# A helical minibinder against a PASTA domain-containing protein from Actinomadura

Target sequence, possibly a single domain of the protein: MSGDGLMRTEHPEVAAEKVAACARDIADALNGYGVLGKAPEDVSPQPCDEVEVANPVSGEPAEAASRPWFVDYSPYVMMYIDYADLKTPDDVRPALAQVGARLADMGWTPRTASVDANELVIEAPGGGYGAVIGGIVLGDGQPRVTVIVSSPCLRHPGETAQET

Starting binder, 86 residues in three helices: MKKLSKKAKEYVKKIKEYAKRAKKFARKISEDEDVSEEDIELYRRLLRYIRFAKKVVKEELNKDNAEELAEYLLEKAKELLEKIEQ

Here is the predicted structure of the unmutated complex.
Amino acid sequence: MSGDGLMRTEHPEVAAEKVAACARDIADALNGYGVLGKAPEDVSPQPCDEVEVANPVSGEPAEAASRPWFVDYSPYVMMYIDYADLKTPDDVRPALAQVGARLADMGWTPRTASVDANELVIEAPGGGYGAVIGGIVLGDGQPRVTVIVSSPCLRHPGETAQET
Amino acid sequence: MKKLSKKAKEYVKKIKEYAKRAKKFARKISEDEDVSEEDIELYRRLLRYIRFAKKVVKEELNKDNAEELAEYLLEKAKELLEKIEQ
């Protein structure tokens, strides 16, 4: 991943603002079919790598620890993960089609064709942020649109080197 | 920390397995100078499904239909892994 694998440094609050902007676009694009239950600011950071130990972070003010974007490790990915209940299973495909069309009108770029009709893979304008938006009908017959927004893998500006 | 159900432990095991396989693919990509945009997109999509499944399993298994959602997400990740490992 030459050149494309370079990790940007970005404070988690800034990444969360960008993820929230993406989530607002998707909520707007979904209008008429369903409502996302979480506020766009209710983000869910994760380590970039499930297997490798992340580096520690220092210098964060104590009050930051109560924020949903708070991260004390590096590198991290900032995410928004939610779903919207739809009224009928027949709404899944039209909802995904509407979201795709409206996001494209907002400047999002669809990536490769979906591997099935119930998945939209799309990138936000401005580099590296994107979403997977899927449709599912659960075992009780409940149709949903699932939403995964993610940042690229990012370095925390407070990252400290591990000494050992 | 809550005691994990037997089902939750099975999902955690799959998440860890799939993450290791994803990392193996990432290393293969980093060693190959002819990385396609399609391979990068498959990798990004794979990570998003793994991460969503991780959130559901670790934070949301007590919600209605959470096990079915976790299974859906892990099946999507599995399909992507099989595609990139061909």
């Amino acid at each position: 991943m030459s050149g494309d694998g370079l990790m940007r440094t970005e404070h988690p609050e800034v990444a969360a603002e960008k993820v929230a902007a993406c989530a607002r676009d998707i909520a707007d694009a979904l209008n008429g079919y369903g409502v996302l239950g979480k506020a766009p600011e209710d983000v869910s950071p994760q380590p970039c790598d499930e297997v490798e130990v992340a580096n520690p972070v220092s210098g964060e003010p104590a009050e930051a620890a109560s924020r949903p974007w708070f991260v004390d490790y590096s590198p991290y990915v900032m995410m928004y993960i939610d779903y919207a209940d739809l009224k009928t299973p027949d709404d899944v495909r039209p909802a995904l089609a509407q979201v795709g069309a409206r996001l494209a009108d907002m400047g999002w770029t669809p990536r490769t064709a979906s591997v099935d009709a119930n998945e939209l893979v799309i990138e936000a304008p401005g580099g590296g942020y994107g979403a997977v938006i899927g449709g599912i009908v659960l075992g009780d017959g409940q149709p949903r649109v699932t939403v995964i927004v993610s940042s690229p893998c990012l370095r925390h500006p407070g990252e400290t080197a591990q000494e050992t | 920390m809550k005691k994990l159900s037997k089902k939750a432990k099975e999902y955690v095991k799959k998440i860890k397995e799939y993450a290791k396989r994803a990392k193996k693919f990432a290393r293969k990509i980093s060693e190959d100078e002819d990385v396609s945009e399609e391979d990068i997109e498959l990798y990004r999509r794979l990570l998003r499904y793994i991460r969503f499944a991780k959130k559901v399993v670790k934070e949301e298994l007590n919600k209605d239909n959470a096990e079915e959602l976790a299974e859906y997400l892990l099946e999507k990740a599995k399909e992507l892994l099989e595609k990139i490992e061909q």

The site was a set of strands and their neighbouring loops. Binder helix 2 lay across a hydrophobic patch that included target I81, V132 and I148, bordered by the charged R111 and E119. Helix 1 faced the target's acidic stretch from D49 to E52, while helix 3 and the loop before it met target I136, L138 and D140.

All structures here were computed, and each verdict reflects a predicted interface score rather than a measured affinity.

## Helix 1 and the start of helix 2

Round 1 introduced A26H, which was level with the starting design by the score. Neither alanine nor histidine held a steady contact with the target, so the larger side chain had little to contribute. The starting sequence remained the working design.

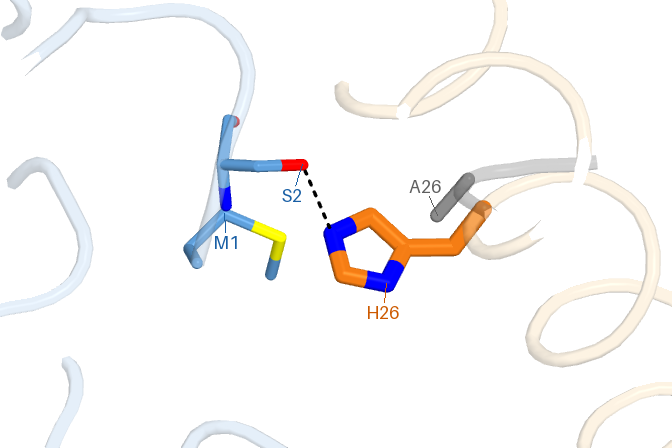
A26H near target M1 and S2, with the old side chain in gray, the new one in orange and target residues in blue. In every panel, a dashed line is a polar contact in that particular model; a bond that most other predictions lack is treated as absent in the text.

In round 2, K23R+I29L also scored about the same and was not kept. Arginine reproduced the lysine's salt bridges to target D49 and E52, as one would expect when the positive charge is conserved. Binder position 29 made no lasting contact as either residue.

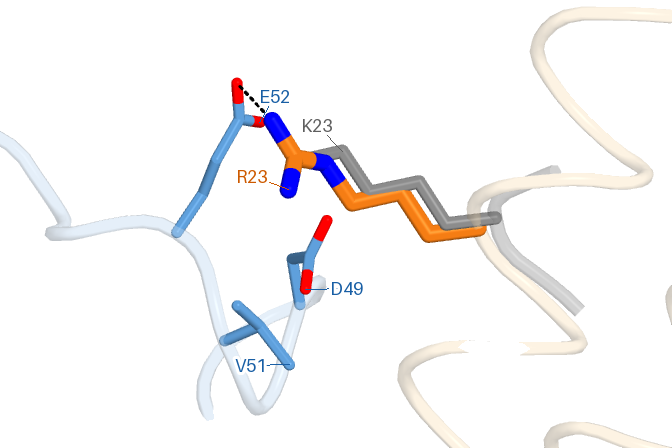
K23R beside target D49, V51 and E52.

Round 3 combined K23R+Y72N and was inferior by the score. The complex could not be modelled with confidence, leaving no new contacts to interpret. Since K23R had just been tolerated, suspicion fell on Y72N, which replaced a ring resting on target I136 with a short polar amide, but that mutation was never tested alone.

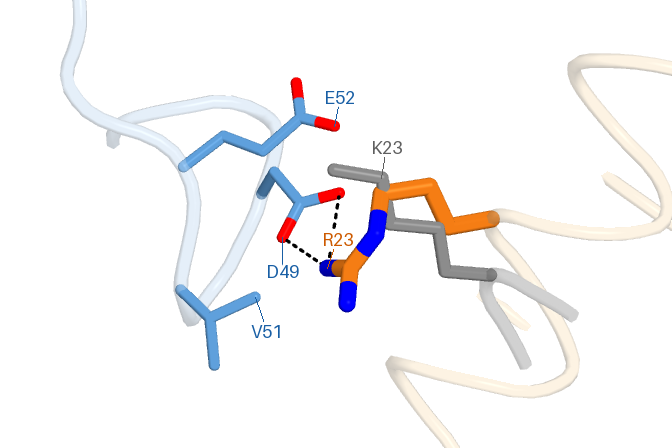
K23R with target D49, V51 and E52.

R27W+E37Q, in round 4, left the score essentially unchanged and was dropped. Binder R27 had only grazed target E52, and tryptophan found no stable partner. Glutamate and glutamine at binder position 37 both just brushed target R111. These positions were probably too peripheral to matter much.

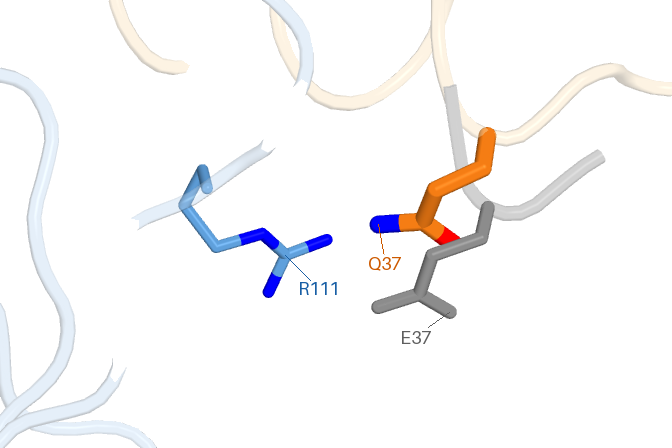
E37Q next to target R111.

## Helix 2 and the strands beneath it

Round 5 tested R48A, which was far superior by the score and became the working design. The arginine had lain over target G130, V132 and I148 and hydrogen-bonded to S150; alanine kept only the contact with I148. The likely explanation is that a long, charged side chain fitted poorly against this largely nonpolar surface, where a methyl group could sit without crowding or the cost of burying a charge. Binder E41 also lost its unfavorable proximity to target E123.

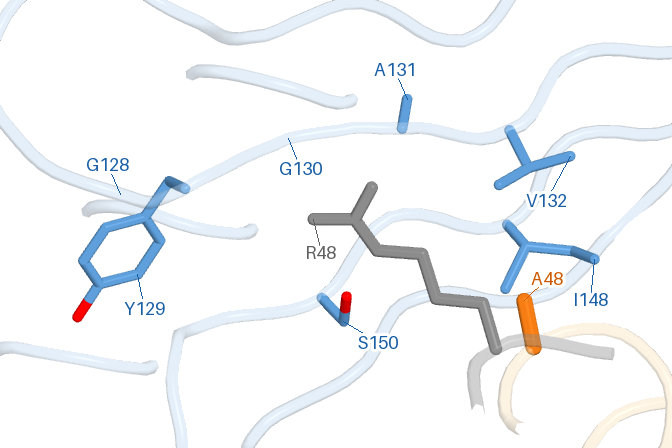
R48A over target G130, V132, I148 and S150.

S30R+R45E followed in round 6 and proved inferior by the score. Binder R30 gained a salt bridge to target E52, but the charge reversal at position 45 turned a salt bridge with target E119 into a meeting of like charges. The bridge from binder E41 to target R111 was among others that disappeared. Repulsion at E119 was a plausible cause, although the pairing left it unproven.

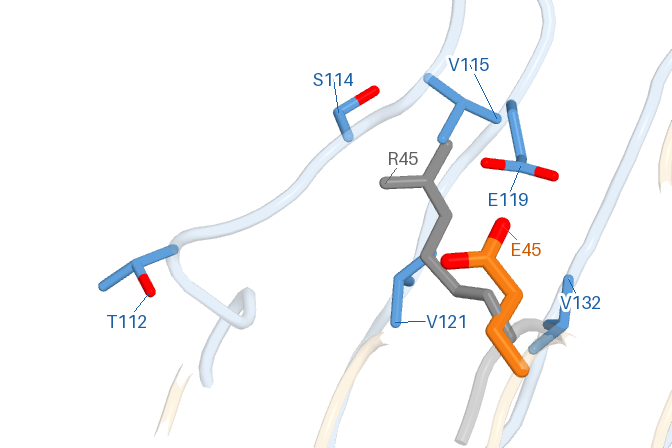
R45E among target E119, V121 and V132.

In round 7, Y49R+L69H was far inferior by the score. Binder Y49 had both hydrogen-bonded to target E119 and covered V132. Arginine formed salt bridges with target D116 and E119 but gave up the nonpolar contact. Histidine at binder position 69 still touched target Y83, as leucine had, and added packing on L138 and a hydrogen bond to R144. The new polar interactions may have been poor compensation for making two hydrophobic side chains more polar.

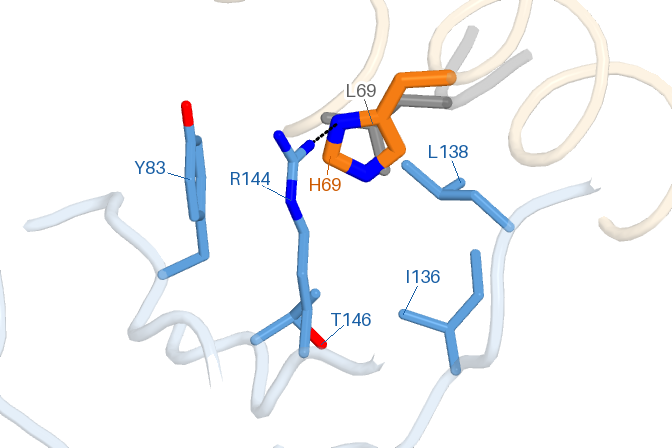
L69H with target Y83, L138 and R144.

The score likewise placed F52L+L69W, from round 8, far below the working design. Binder F52 had spanned target I81, T146 and I148, and the smaller leucine no longer reached T146. Tryptophan at position 69 extended from target Y83 to R144 and T146. Either an underfilled patch at 52 or excess bulk at 69 could have been responsible.

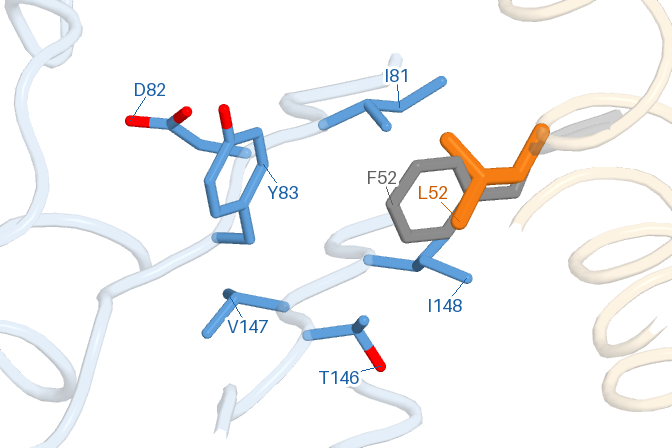
F52L against target I81, T146 and I148.

Round 9 made the single mutation K55G, and the result was inferior by the score. The lysine had sat near the like-charged target K38 while resting against I81, and glycine did neither. Any relief of repulsion was apparently outweighed by the lost packing, by glycine's weak preference for a helix, or by both.

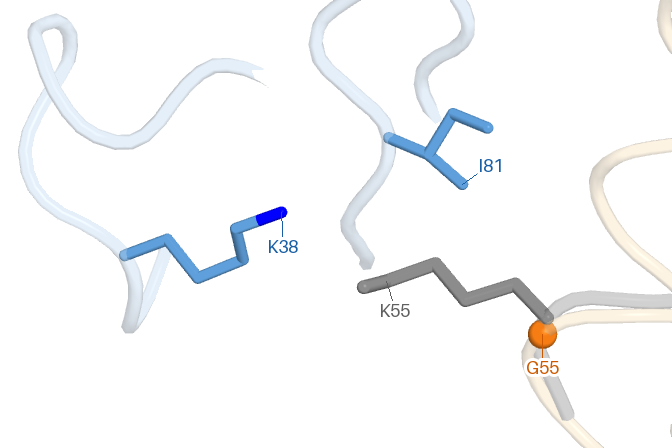
K55G near target K38 and I81.

## The target loop from D49 to A54

K16R+K58E, tried in round 10, was superior by the score and joined R48A in the working design. Neither lysine had engaged the target steadily. Binder R16 now hydrogen-bonded to the backbone of target V53, while binder E58 packed against V53 and hydrogen-bonded to the backbone of A54. Around them, binder V12 and I15 closed on V53 and Y43 gained a hydrogen bond to target D49, while binder K23 let go of the loop. The two helices seemed to hold this loop in a new way, by its backbone and an exposed valine. Neither mutation could be credited separately.

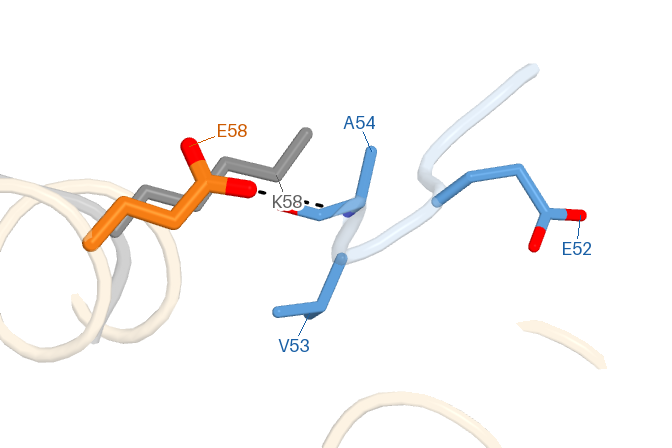
K58E beside target E52, V53 and A54.

Round 11 brought L47V+E58Q, far inferior by the score. Glutamine lost the glutamate's hold on target V53 and A54, and valine lost the leucine's faint contact with D49 and V51. The bond from binder Y43 to D49 went too. A carboxylate accepts hydrogen bonds from backbone NH groups more strongly than an amide does, which could explain this, but valine may also have disturbed helix 2.

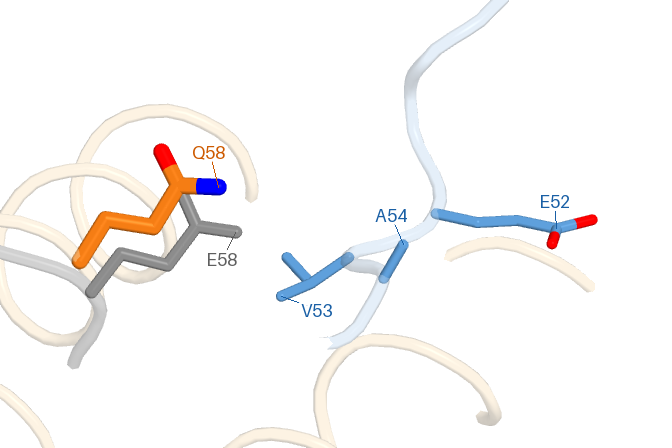
E58Q with target E52, V53 and A54.

A26H returned in round 12 and again tied with the working design by the score. This time the histidine touched target D49, where alanine had no steady partner, but the contact brought no evident benefit and the mutation was not retained.

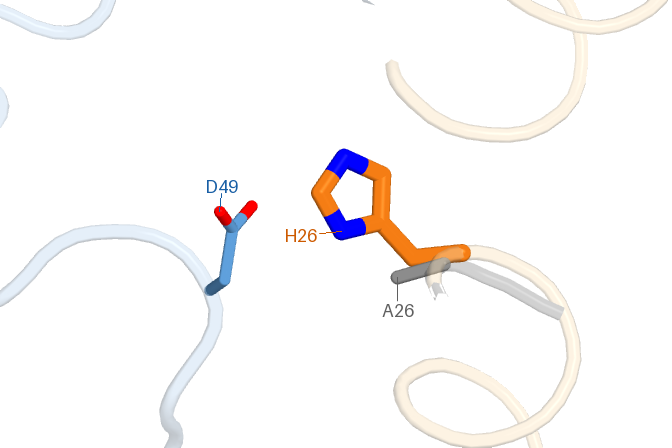
A26H next to target D49.

In round 13, R44Q made no real difference to the score, so arginine stayed. Binder R44 had lain close to target R111, and glutamine removed that like-charge pairing without making a stable contact of its own. The repulsion was presumably weak, perhaps because flexible side chains at an edge can be screened by water.

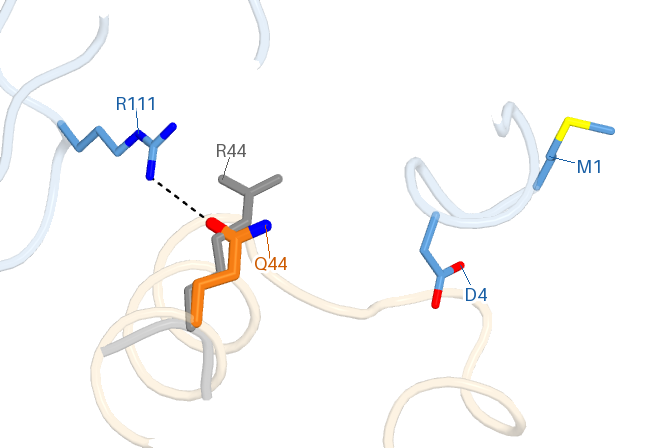
R44Q near target M1, D4 and R111.

I15Y, the mutation in round 14, was inferior by the score. Isoleucine had packed against target V53, whereas tyrosine made no lasting target contact. Binder V12 and R16 also lost V53, and Y43 lost D49. The larger ring appeared not to fit the arrangement that held the loop, so the damage spread to its neighbours.

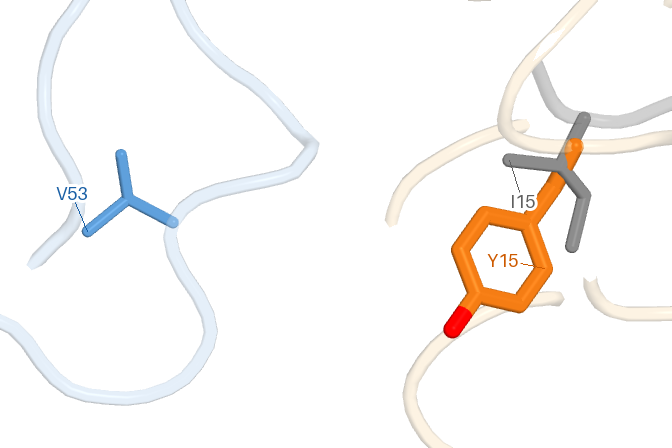
I15Y beside target V53.

Round 15 paired A19W+K55V and came out far inferior by the score. Binder A19 had touched target V51; tryptophan spread over D49, E50 and V51, while the hydrogen bonds from binder R16 and Y43 and the packing of binder I50 on V51 were lost. That pattern suggested a bulky ring displacing the loop. Valine at position 55 kept the I81 contact and removed the charge near target K38, but it is a poorer helix former than lysine and could have shared the blame.

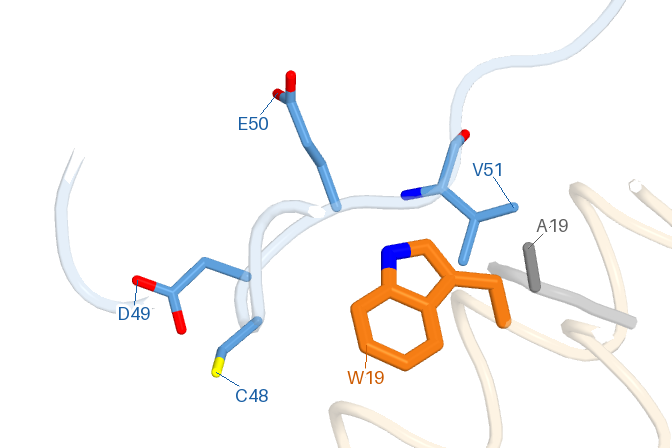
A19W against target D49, E50 and V51.

## The strand surface and its borders

By the score, A48W+N65S in round 16 was far inferior. Tryptophan reached beyond target I148 to G130, A131, V132 and S150, and the binder shifted on the target, with its E41 no longer packing on R111 and T112. Serine gave up the asparagine's packing on target L138 and hydrogen bond to D140, and merely grazed R144. Taken with R48A, this suggested that position 48 had little room, though N65S may have been costly too.

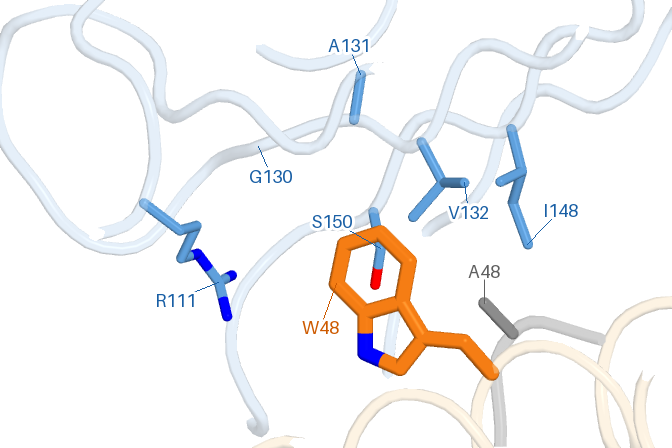
A48W over target G130, A131, V132, I148 and S150.

Round 17 tested Y72F, which scored on a par with the working design and was not adopted. Phenylalanine lay against target I136 just as tyrosine had, so the hydroxyl seemed dispensable. This was consistent with the ring being what the asparagine in round 3 had lacked.

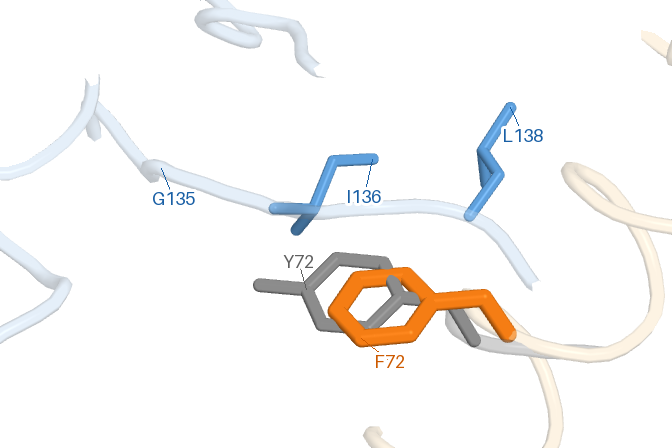
Y72F with target G135, I136 and L138.

In round 18, R44E+Y49W was far inferior by the score. Binder E44 replaced the like-charge pairing with a salt bridge to target R111 and hydrogen-bonded to the backbone of M1. Tryptophan at position 49 retained the packing on target E119 and V132 and reached I148, but lost the hydrogen bond to E119. Farther away, binder R16 released V53. Both replacements of Y49 thus accompanied large losses, hinting that tyrosine's size and hydroxyl suited the spot, although each came with a second mutation.

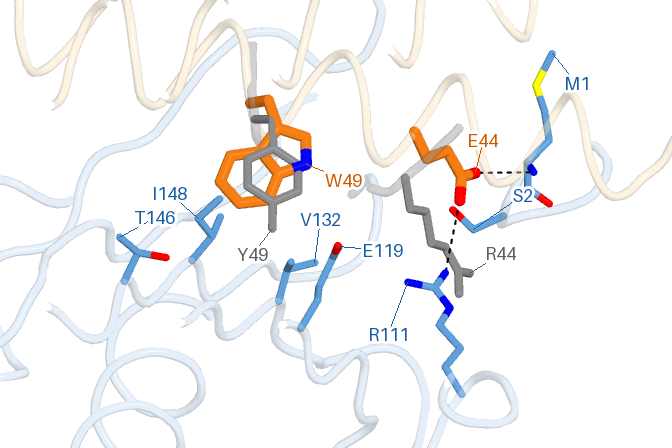
Y49W and R44E with target M1, R111, E119, V132 and I148.

## The assembled interface

The best design carried K16R+R48A+K58E. It was far superior to the start by the score, and its interface was predicted with confidence.

Final sequence: MKKLSKKAKEYVKKIREYAKRAKKFARKISEDEDVSEEDIELYRRLLAYIRFAKKVVEEELNKDNAEELAEYLLEKAKELLEKIEQ

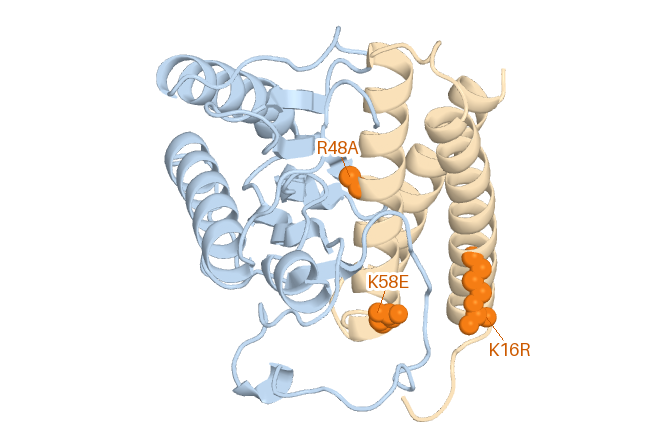
The whole final complex, with the target in pale blue, the binder in pale orange and the side chains that differ from the start as orange spheres.

On the strands, the predictions favor a small residue at binder position 48, against target I148; this was the clearest gain traced to one mutation. Around it they favor keeping F52 on target I81, T146 and I148, Y49 across V132 and E119, and a positive charge at 45 facing E119, although those preferences rest on paired mutations. Binder position 55 appears to need a helix-compatible side chain that reaches I81.

At the target loop, the predictions favor R16 and E58 together, hydrogen-bonding to the backbone of V53 and A54, with an aliphatic residue such as isoleucine at binder position 15 and probably a small one at 19. Along helix 3 and the preceding loop, they support keeping N65 by target D140, L69 on Y83, and either tyrosine or phenylalanine at 72 on I136.

The things to avoid, on this computed evidence, are bulky side chains at 15, 19 and 48, glycine at 55 and an acid facing target E119. Added contacts and salt bridges were no guarantee of a better prediction, and designs that loosened the hold on V53 consistently scored lower.